# Side-chain substitutions in a minibinder against MutT4

The binder covers a largely helical surface of the putative mutator protein MutT4 from Thermaceae, where nonpolar side chains lie among arginines and other polar groups. Both the complexes and the binding outcomes described here are computed, not measured.

Target sequence (possibly one domain of the protein): MRYSVGTHRRRPKRGIRRNAAPQSRRRVTSAGGVVLRERSGGRGLEVLLIAIKDGRVWSLPKGQVEPGERYPQTAVREVWEETGIRAKVLAPLGSIRYHFTVRDDGVQTTVTKEVHHFLMGYVAGLPRPQKEEVDGVDWVPVREALRRLAHQNERNAVLRALACWEALAPSGAKPK

Starting binder: EEEEEDFNFDNITDEQFEELMKLLKKVFKKLRKKFFKNGKWLLDSPEFEKEFRKFEKKVIKLLKQ

Modelled complex:
Amino acid sequence: MRYSVGTHRRRPKRGIRRNAAPQSRRRVTSAGGVVLRERSGGRGLEVLLIAIKDGRVWSLPKGQVEPGERYPQTAVREVWEETGIRAKVLAPLGSIRYHFTVRDDGVQTTVTKEVHHFLMGYVAGLPRPQKEEVDGVDWVPVREALRRLAHQNERNAVLRALACWEALAPSGAKPK
Amino acid sequence: EEEEEDFNFDNITDEQFEELMKLLKKVFKKLRKKFFKNGKWLLDSPEFEKEFRKFEKKVIKLLKQ
Repeated sequence: MRYSVGTHRRRPKRGIRRNAAPQSRRRVTSAGGVVLRERSGGRGLEVLLIAIKDGRVWSLPKGQVEPGERYPQTAVREVWEETGIRAKVLAPLGSIRYHFTVRDDGVQTTVTKEVHHFLMGYVAGLPRPQKEEVDGVDWVPVREALRRLAHQNERNAVLRALACWEALAPSGAKPK
Repeated sequence: EEEEEDFNFDNITDEQFEELMKLLKKVFKKLRKKFFKNGKWLLDSPEFEKEFRKFEKKVIKLLKQ
């Protein structure tokens, strides 16, 4: 009898159809970057890419922000963790945001994903996969990277990086 | 309906890629004059975003030729 209001009023099977569907919201914030290096002899630029999903998808290295991290720190850490490459942040490239809905056992969750991209310069290391979900790591010439990347937002990030890189290293401003 | 078209690089030709690089060089010269001060880029400005969006629209048109 102490059946408080909830149990009887909101019987699971009857919950007001339109307005009773359980809902929640979740945010996932990630950071990563466009890591560039120049080939010897001025042969153009290469972009660091990872392969995921059994090698079927090429993507920029990125991952979730950890508590206490600033986004540039996340980008540096995730690039290293996924690829074995040490890189430095040269400039922010902006962020993308998108939403999608998942349903899990009657609960509808709206997920907001935000990815912050940074222009990054190569510092050291040899590319190698360092996480189970990373199937490969390559330095890819820019033209091929634009073809190989699966998502517009990442192709956009590469284009932003190229415009900014040219300006950062006009003649004597190149990284060592 | 207002969805912006994706960049489609799957079938980019050598000529389209060269045009893209020429476009980048033109955009770069403009962006440098406006946003590169004292050895640093001022990339977080709304003016930079506005100029870069103009470039993005040109890339979309170039890829649809």

The 65-residue binder has an N-terminal loop followed by two helices and their connecting loop. Every substitution is in the binder, and each variant is built on and compared with the running best, initially the starting design.

## The N-terminal loop and first helix

For F7Y with F28L, the predicted effect on binding is unfavorable. In the starting design, loop residue Phe7 rests against the target's Gln152, Asn156 and Leu159, and Phe28 of the first helix against Glu166 and Ala167. The variant cannot be placed reliably, so the cost of the added hydroxyl cannot be separated from that of the lost ring.

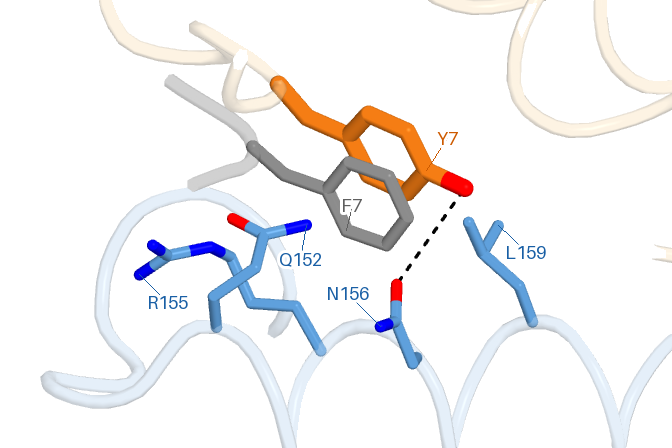
F7Y near target Gln152, Arg155, Asn156 and Leu159; in the close-ups, the old side chain is gray, the new one orange and target residues blue. Each close-up shows one of several predicted models, with close polar atoms joined by dashes; only those that persist from model to model count as bonds in the text.

The F7V, F17W and G39L variant is predicted to bring neither gain nor loss and is not retained. Val7 gives up the ring's packing and forms a backbone hydrogen bond to the target's Gln152. In the first helix, Trp17 extends beyond Arg143, the partner of Phe17, to Val142 and Leu146. Leu39, in the connecting loop, reaches target Leu168, whereas glycine had no stable partner. The binder also shifts, and gains and losses may cancel.

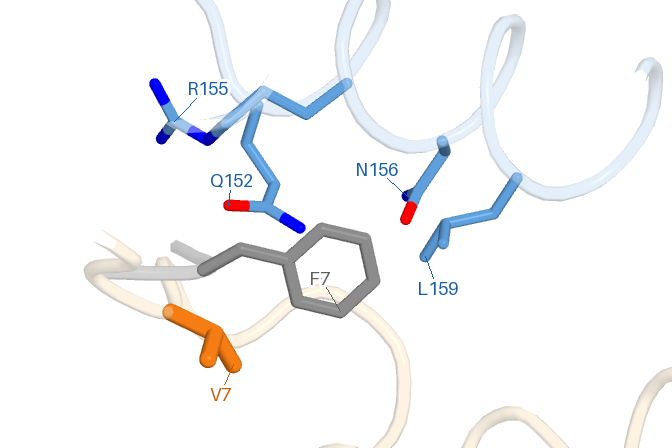
F7V beside target Gln152, Arg155, Asn156 and Leu159.

With D6E and F17W, the modelled interaction is greatly reinforced, and this variant becomes the running best. Glu6, one methylene longer than aspartate, keeps the contact with target Gln152 and adds a salt bridge to Arg155, which the binder's Phe7 now also touches. The larger ring of Trp17 again spans Val142, Arg143 and Leu146. Better charge pairing and greater nonpolar burial could both contribute.

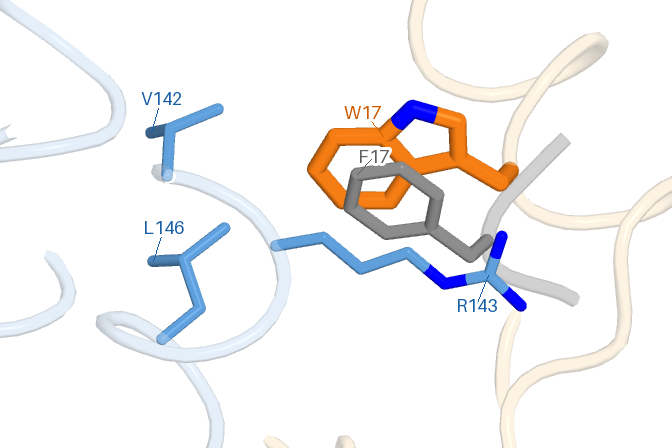
F17W with target Val142, Arg143 and Leu146.

## The face around target Leu159 and Ala163

Consider L24K, F55Y and V59F. Relative to the running best, predicted affinity is sharply lowered. Leu24 of the first helix lies against the target's Leu162 and Ala163, while in the second helix Phe55 meets Leu159 and Val59 only grazes it. No dependable pose emerges for the variant. A charge, a hydroxyl and extra bulk arrive together on a nonpolar face, and any of them could be responsible.

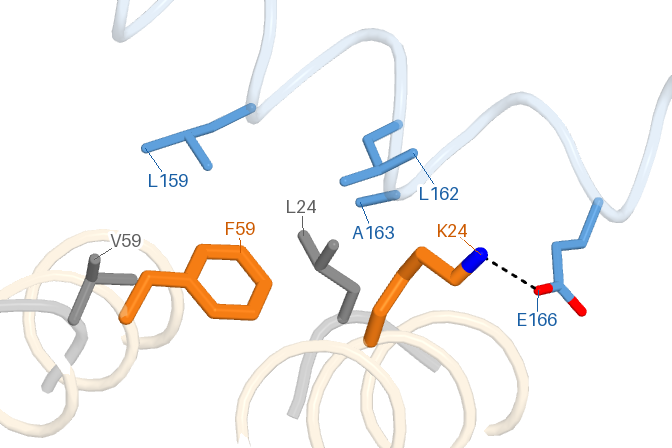
L24K and V59F with target Leu159, Leu162, Ala163 and Glu166.

Under D10A and L24F, computed affinity moves steeply downward, and the binder's position is uncertain. Loop residue Asp10 only brushes target Arg147, whereas Leu24 sits against Leu162 and Ala163. Phenylalanine may be too bulky there, although removing the aspartate could also disturb the loop.

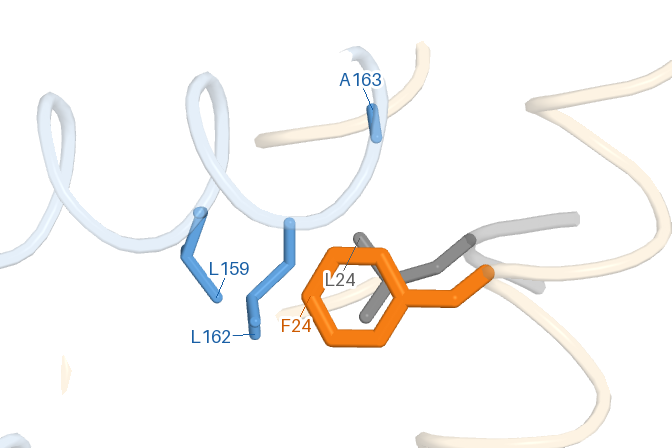
L24F with target Leu159, Leu162 and Ala163.

## The target's arginines and the binder loop

With D14E and E49L, affinity is expected to decrease. In the first helix, Glu14 preserves the salt bridge that aspartate makes with target Arg143. In the second, Leu49 cannot replace the bridge from Glu49 to Arg160 and finds no stable partner. The binder's Phe7 also loses Arg155. Giving up a charge pair with nothing in return may explain part of the decline.

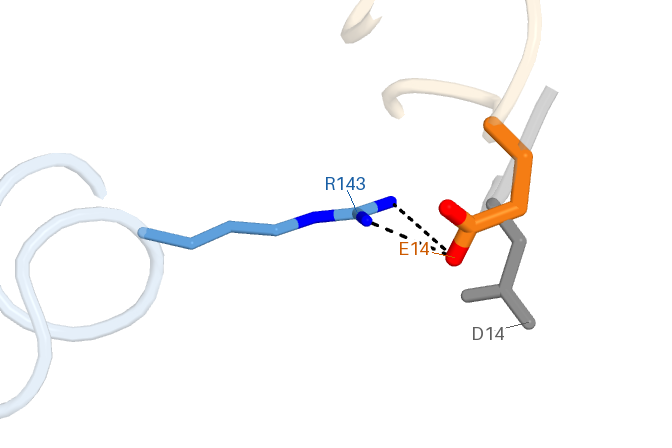
D14E with target Arg143.

For E1T with F9Q, the predicted effect is strongly unfavorable. Glu1 has no lasting contact with the target, but Phe9 nestles among Leu146, Arg147, Arg155 and Leu159. The variant has no reliable placement. F9Q is the likelier cause, since a polar amide is a poor replacement for a ring lying against leucines and the aliphatic stems of arginines.

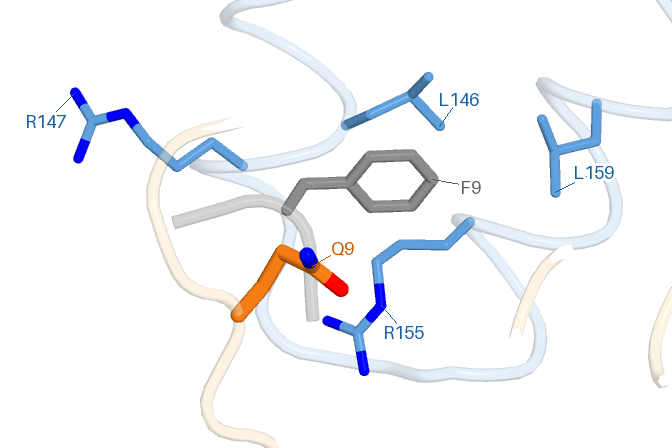
F9Q, laid onto the earlier design's pose, with target Leu146, Arg147, Arg155 and Leu159.

The E5K, E6L and F7M variant is predicted to bind about as well as the running best and is set aside. Lys5 loses the backbone hydrogen bond to target Gln152, and Leu6 loses the Arg155 salt bridge; both only skim Gln152. Met7 still lies against Gln152 and Leu159, and its backbone bonds to Arg155 as well as Gln152. Target Asn156 loses contact with binder positions 7 and 56. The contacts do not clearly explain why these losses are tolerated, though flexible methionine may compensate.

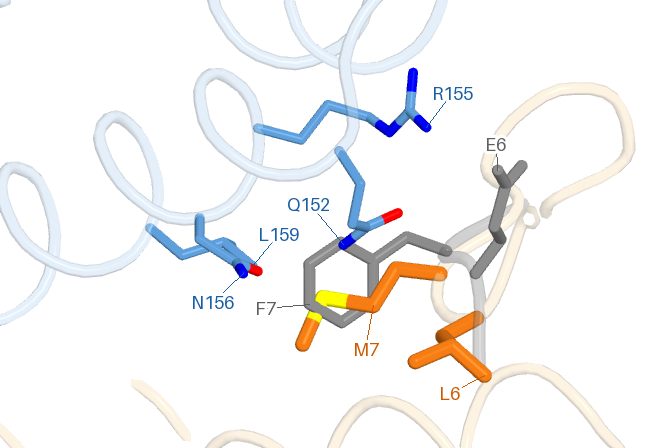
F7M and E6L with target Gln152, Arg155, Asn156 and Leu159.

With E6Y and F9Y, the modelled interaction is severely undermined, and no trustworthy pose is found. Tyr6 removes the charge that pairs with target Arg155, while Tyr9 adds a hydroxyl to the ring lying by Leu146 and Leu159. Because the preceding variant tolerates losing that charge, the hydroxyl at position 9 or the bulk at position 6 is the more plausible problem.

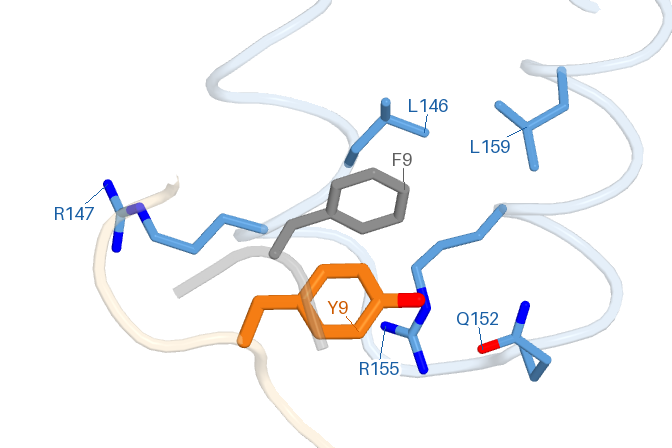
F9Y with target Leu146, Arg147, Gln152, Arg155 and Leu159.

## The region around target Asn156

Consider W41K, E49K and F52W. Predicted affinity is raised, and this variant becomes the running best. Lys41, in the connecting loop, gives up the tryptophan's contacts with target Ala91 and Cys164, and Lys49 gives up the Arg160 salt bridge. The binder's Phe7 also loses Arg155. In the second helix, however, Trp52 covers Leu159 and Ala163 as well as Arg160, the partner of Phe52, and hydrogen-bonds to Asn156. Indole offers both a broad face and an NH donor, making F52W the probable, though not isolated, source of the gain.

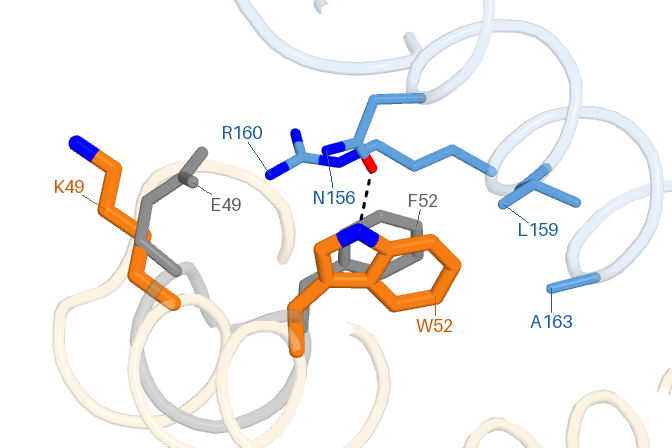
F52W and E49K with target Asn156, Leu159, Arg160 and Ala163.

Under F7V and E18D, computed affinity moves far downward. Position 18, in the first helix, has no stable target contact in either form. Val7 holds on to target Gln152 but falls short of Asn156 and Leu159. Elsewhere, Trp52 loses its hydrogen bond, Glu6 leaves Gln152 and Leu24 leaves Ala163, although Phe35 gains Ala167. Valine seems too short for this site, and its earlier neutral showing may reflect compensation by Trp17 or Leu39.

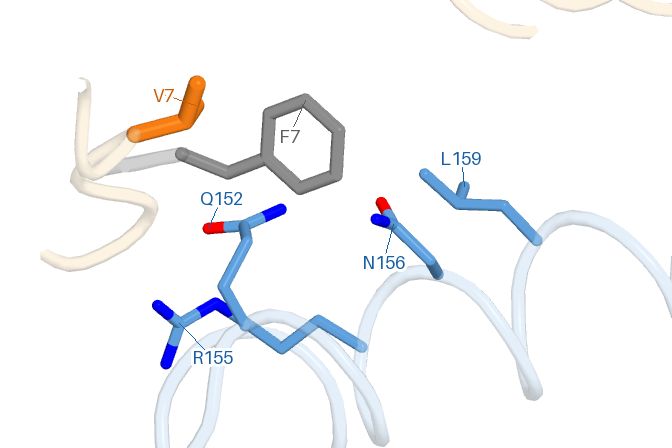
F7V with target Gln152, Arg155, Asn156 and Leu159.

With F7I and F28Y, affinity is expected to decrease. Ile7 retains the backbone hydrogen bond to target Gln152 but none of the ring's packing, and the bond from Trp52 to Asn156 again disappears. Tyr28 keeps Ala163 and Ala167 and adds Glu166. The losses point toward position 7, where a β-branched side chain appears to fit poorly.

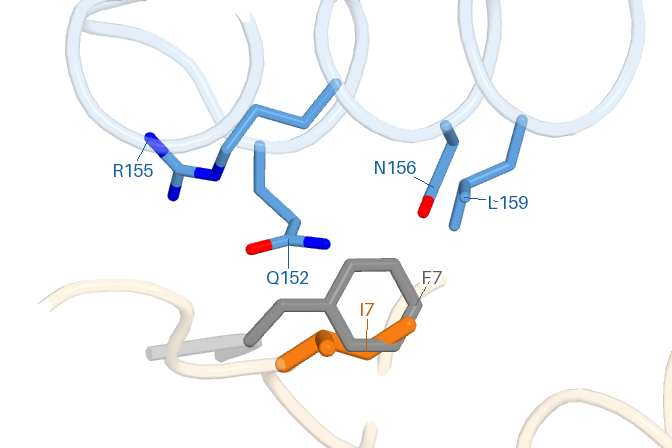
F7I with target Gln152, Arg155, Asn156 and Leu159.

For E5L with F55M, the predicted effect is unfavorable. Position 5 only grazes target Gln152 with either side chain, while Met55 fails to keep the phenylalanine's contact with Leu159. Target Asn156 also loses its packing with Phe7 and its hydrogen bond to Trp52. The rigid ring at position 55 may help hold these neighbors in place.

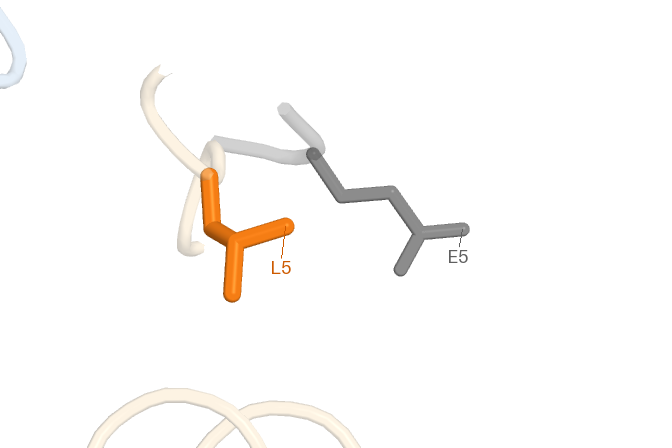
E5L, with no target residue close enough to be drawn.

## The patches around target Leu146 and Ala167

The W17F and E56Q variant is predicted to bind much worse and is dropped. Phe17 keeps target Val142 and Arg143 and touches Lys176, but no longer reaches Leu146; the binder's Leu20 picks up Leu159. In the second helix, Gln56 preserves the hydrogen bond to Asn156. The smaller ring is the clearer structural loss, although removing a negative charge near Arg160 may also matter.

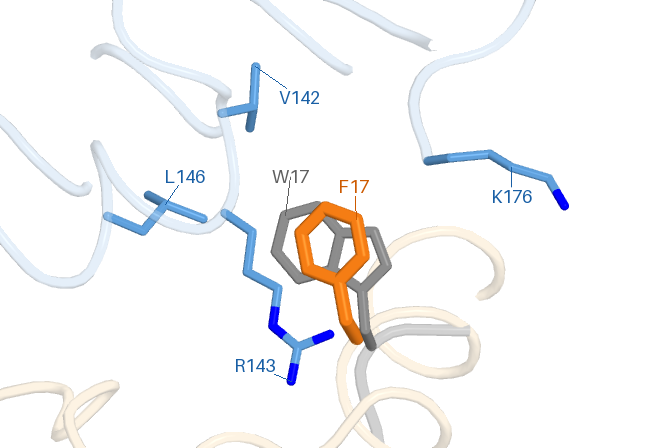
W17F with target Val142, Arg143, Leu146 and Lys176.

With E6D and W17F, the modelled interaction is greatly undermined. Both restore starting residues: Asp6 touches target Gln152 without bridging to Arg155, and Phe17 contacts only Arg143. Leu20 again gains Leu159. This mirrors the earlier gain from the opposite pair, and the recurrence of W17F in two large losses suggests that tryptophan's reach is important.

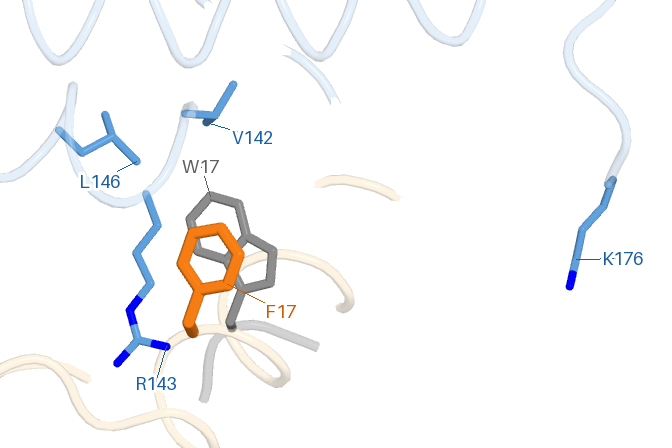
W17F beside target Val142, Arg143, Leu146 and Lys176.

Consider F9A and F28V. Predicted affinity is sharply lowered. Ala9 retains target Leu146 but loses Arg147 and Arg155, and the binder shifts. The Glu6 salt bridge breaks, as does the Trp52 hydrogen bond, and Phe7 trades Asn156 for Arg155. Val28 keeps Ala163 and Ala167 and adds Glu166, whose backbone accepts a new hydrogen bond from the binder's Arg32. The losses cluster around the loop, implicating the missing ring at position 9.

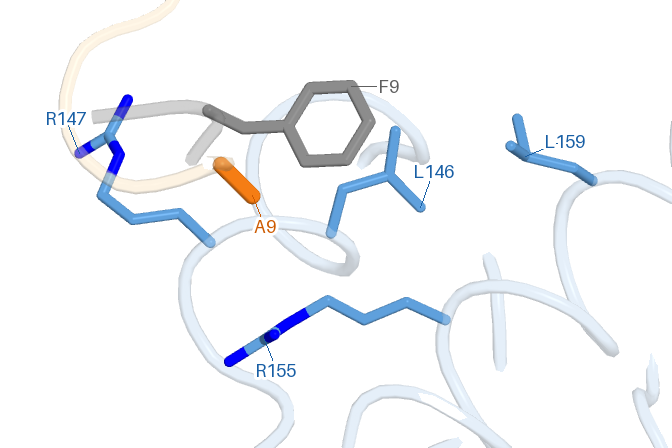
F9A with target Leu146, Arg147, Arg155 and Leu159.

Under F28V and K40M, computed affinity moves upward, and both are retained. Val28 again lies against target Ala163, Glu166 and Ala167. In the connecting loop, Met40 settles against the strand residues Ala91 and Pro92, whereas lysine had no stable partner. Either substitution may supply the gain, but the result supports F9A as the main liability in the preceding variant.

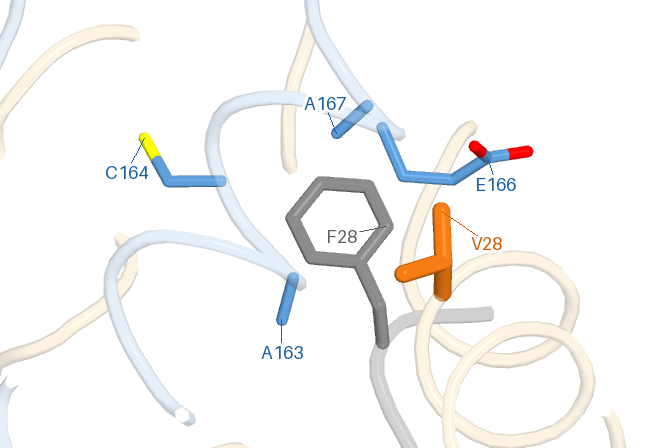
F28V with target Ala163, Cys164, Glu166 and Ala167.

## What the target surface favors

The best design overall carries D6E, F17W, F28V, K40M, W41K, E49K and F52W. It is predicted to bind far better than the starting design, with a confidently modelled interface.

Final binder: EEEEEEFNFDNITDEQWEELMKLLKKVVKKLRKKFFKNGMKLLDSPEFKKEWRKFEKKVIKLLKQ

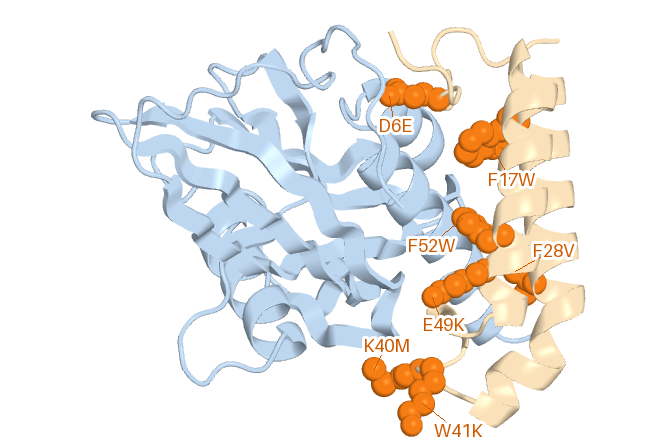
The whole final complex, with the target pale blue, the binder pale orange and side chains that differ from the start as orange spheres.

The predictions favor large nonpolar side chains reaching between the target's polar groups: tryptophan at binder position 17 over Val142, Arg143 and Leu146, phenylalanine at 9 among Leu146, Arg147 and Arg155, and tryptophan at 52 over Leu159, Arg160 and Ala163, bonded to Asn156. Around Leu159 they also favor Phe55 and Phe7, with methionine a possible alternative at 7. Aliphatic residues suit the remaining surface: Leu24 against Leu162 and Ala163, Val28 by Ala167, and Met40 on Ala91 and Pro92.

Acidic residues at binder positions 6, 14 and 56 complement the target's Arg155, Arg143 and Asn156, although the salt bridges from positions 6 and 49 can be given up when other changes accompany the loss. Because substitutions come in groups, individual assignments remain inferences. With that limit, the predictions argue against small or polar residues at 9, β-branched residues at 7, charge or added bulk at 24, and a smaller ring at 17.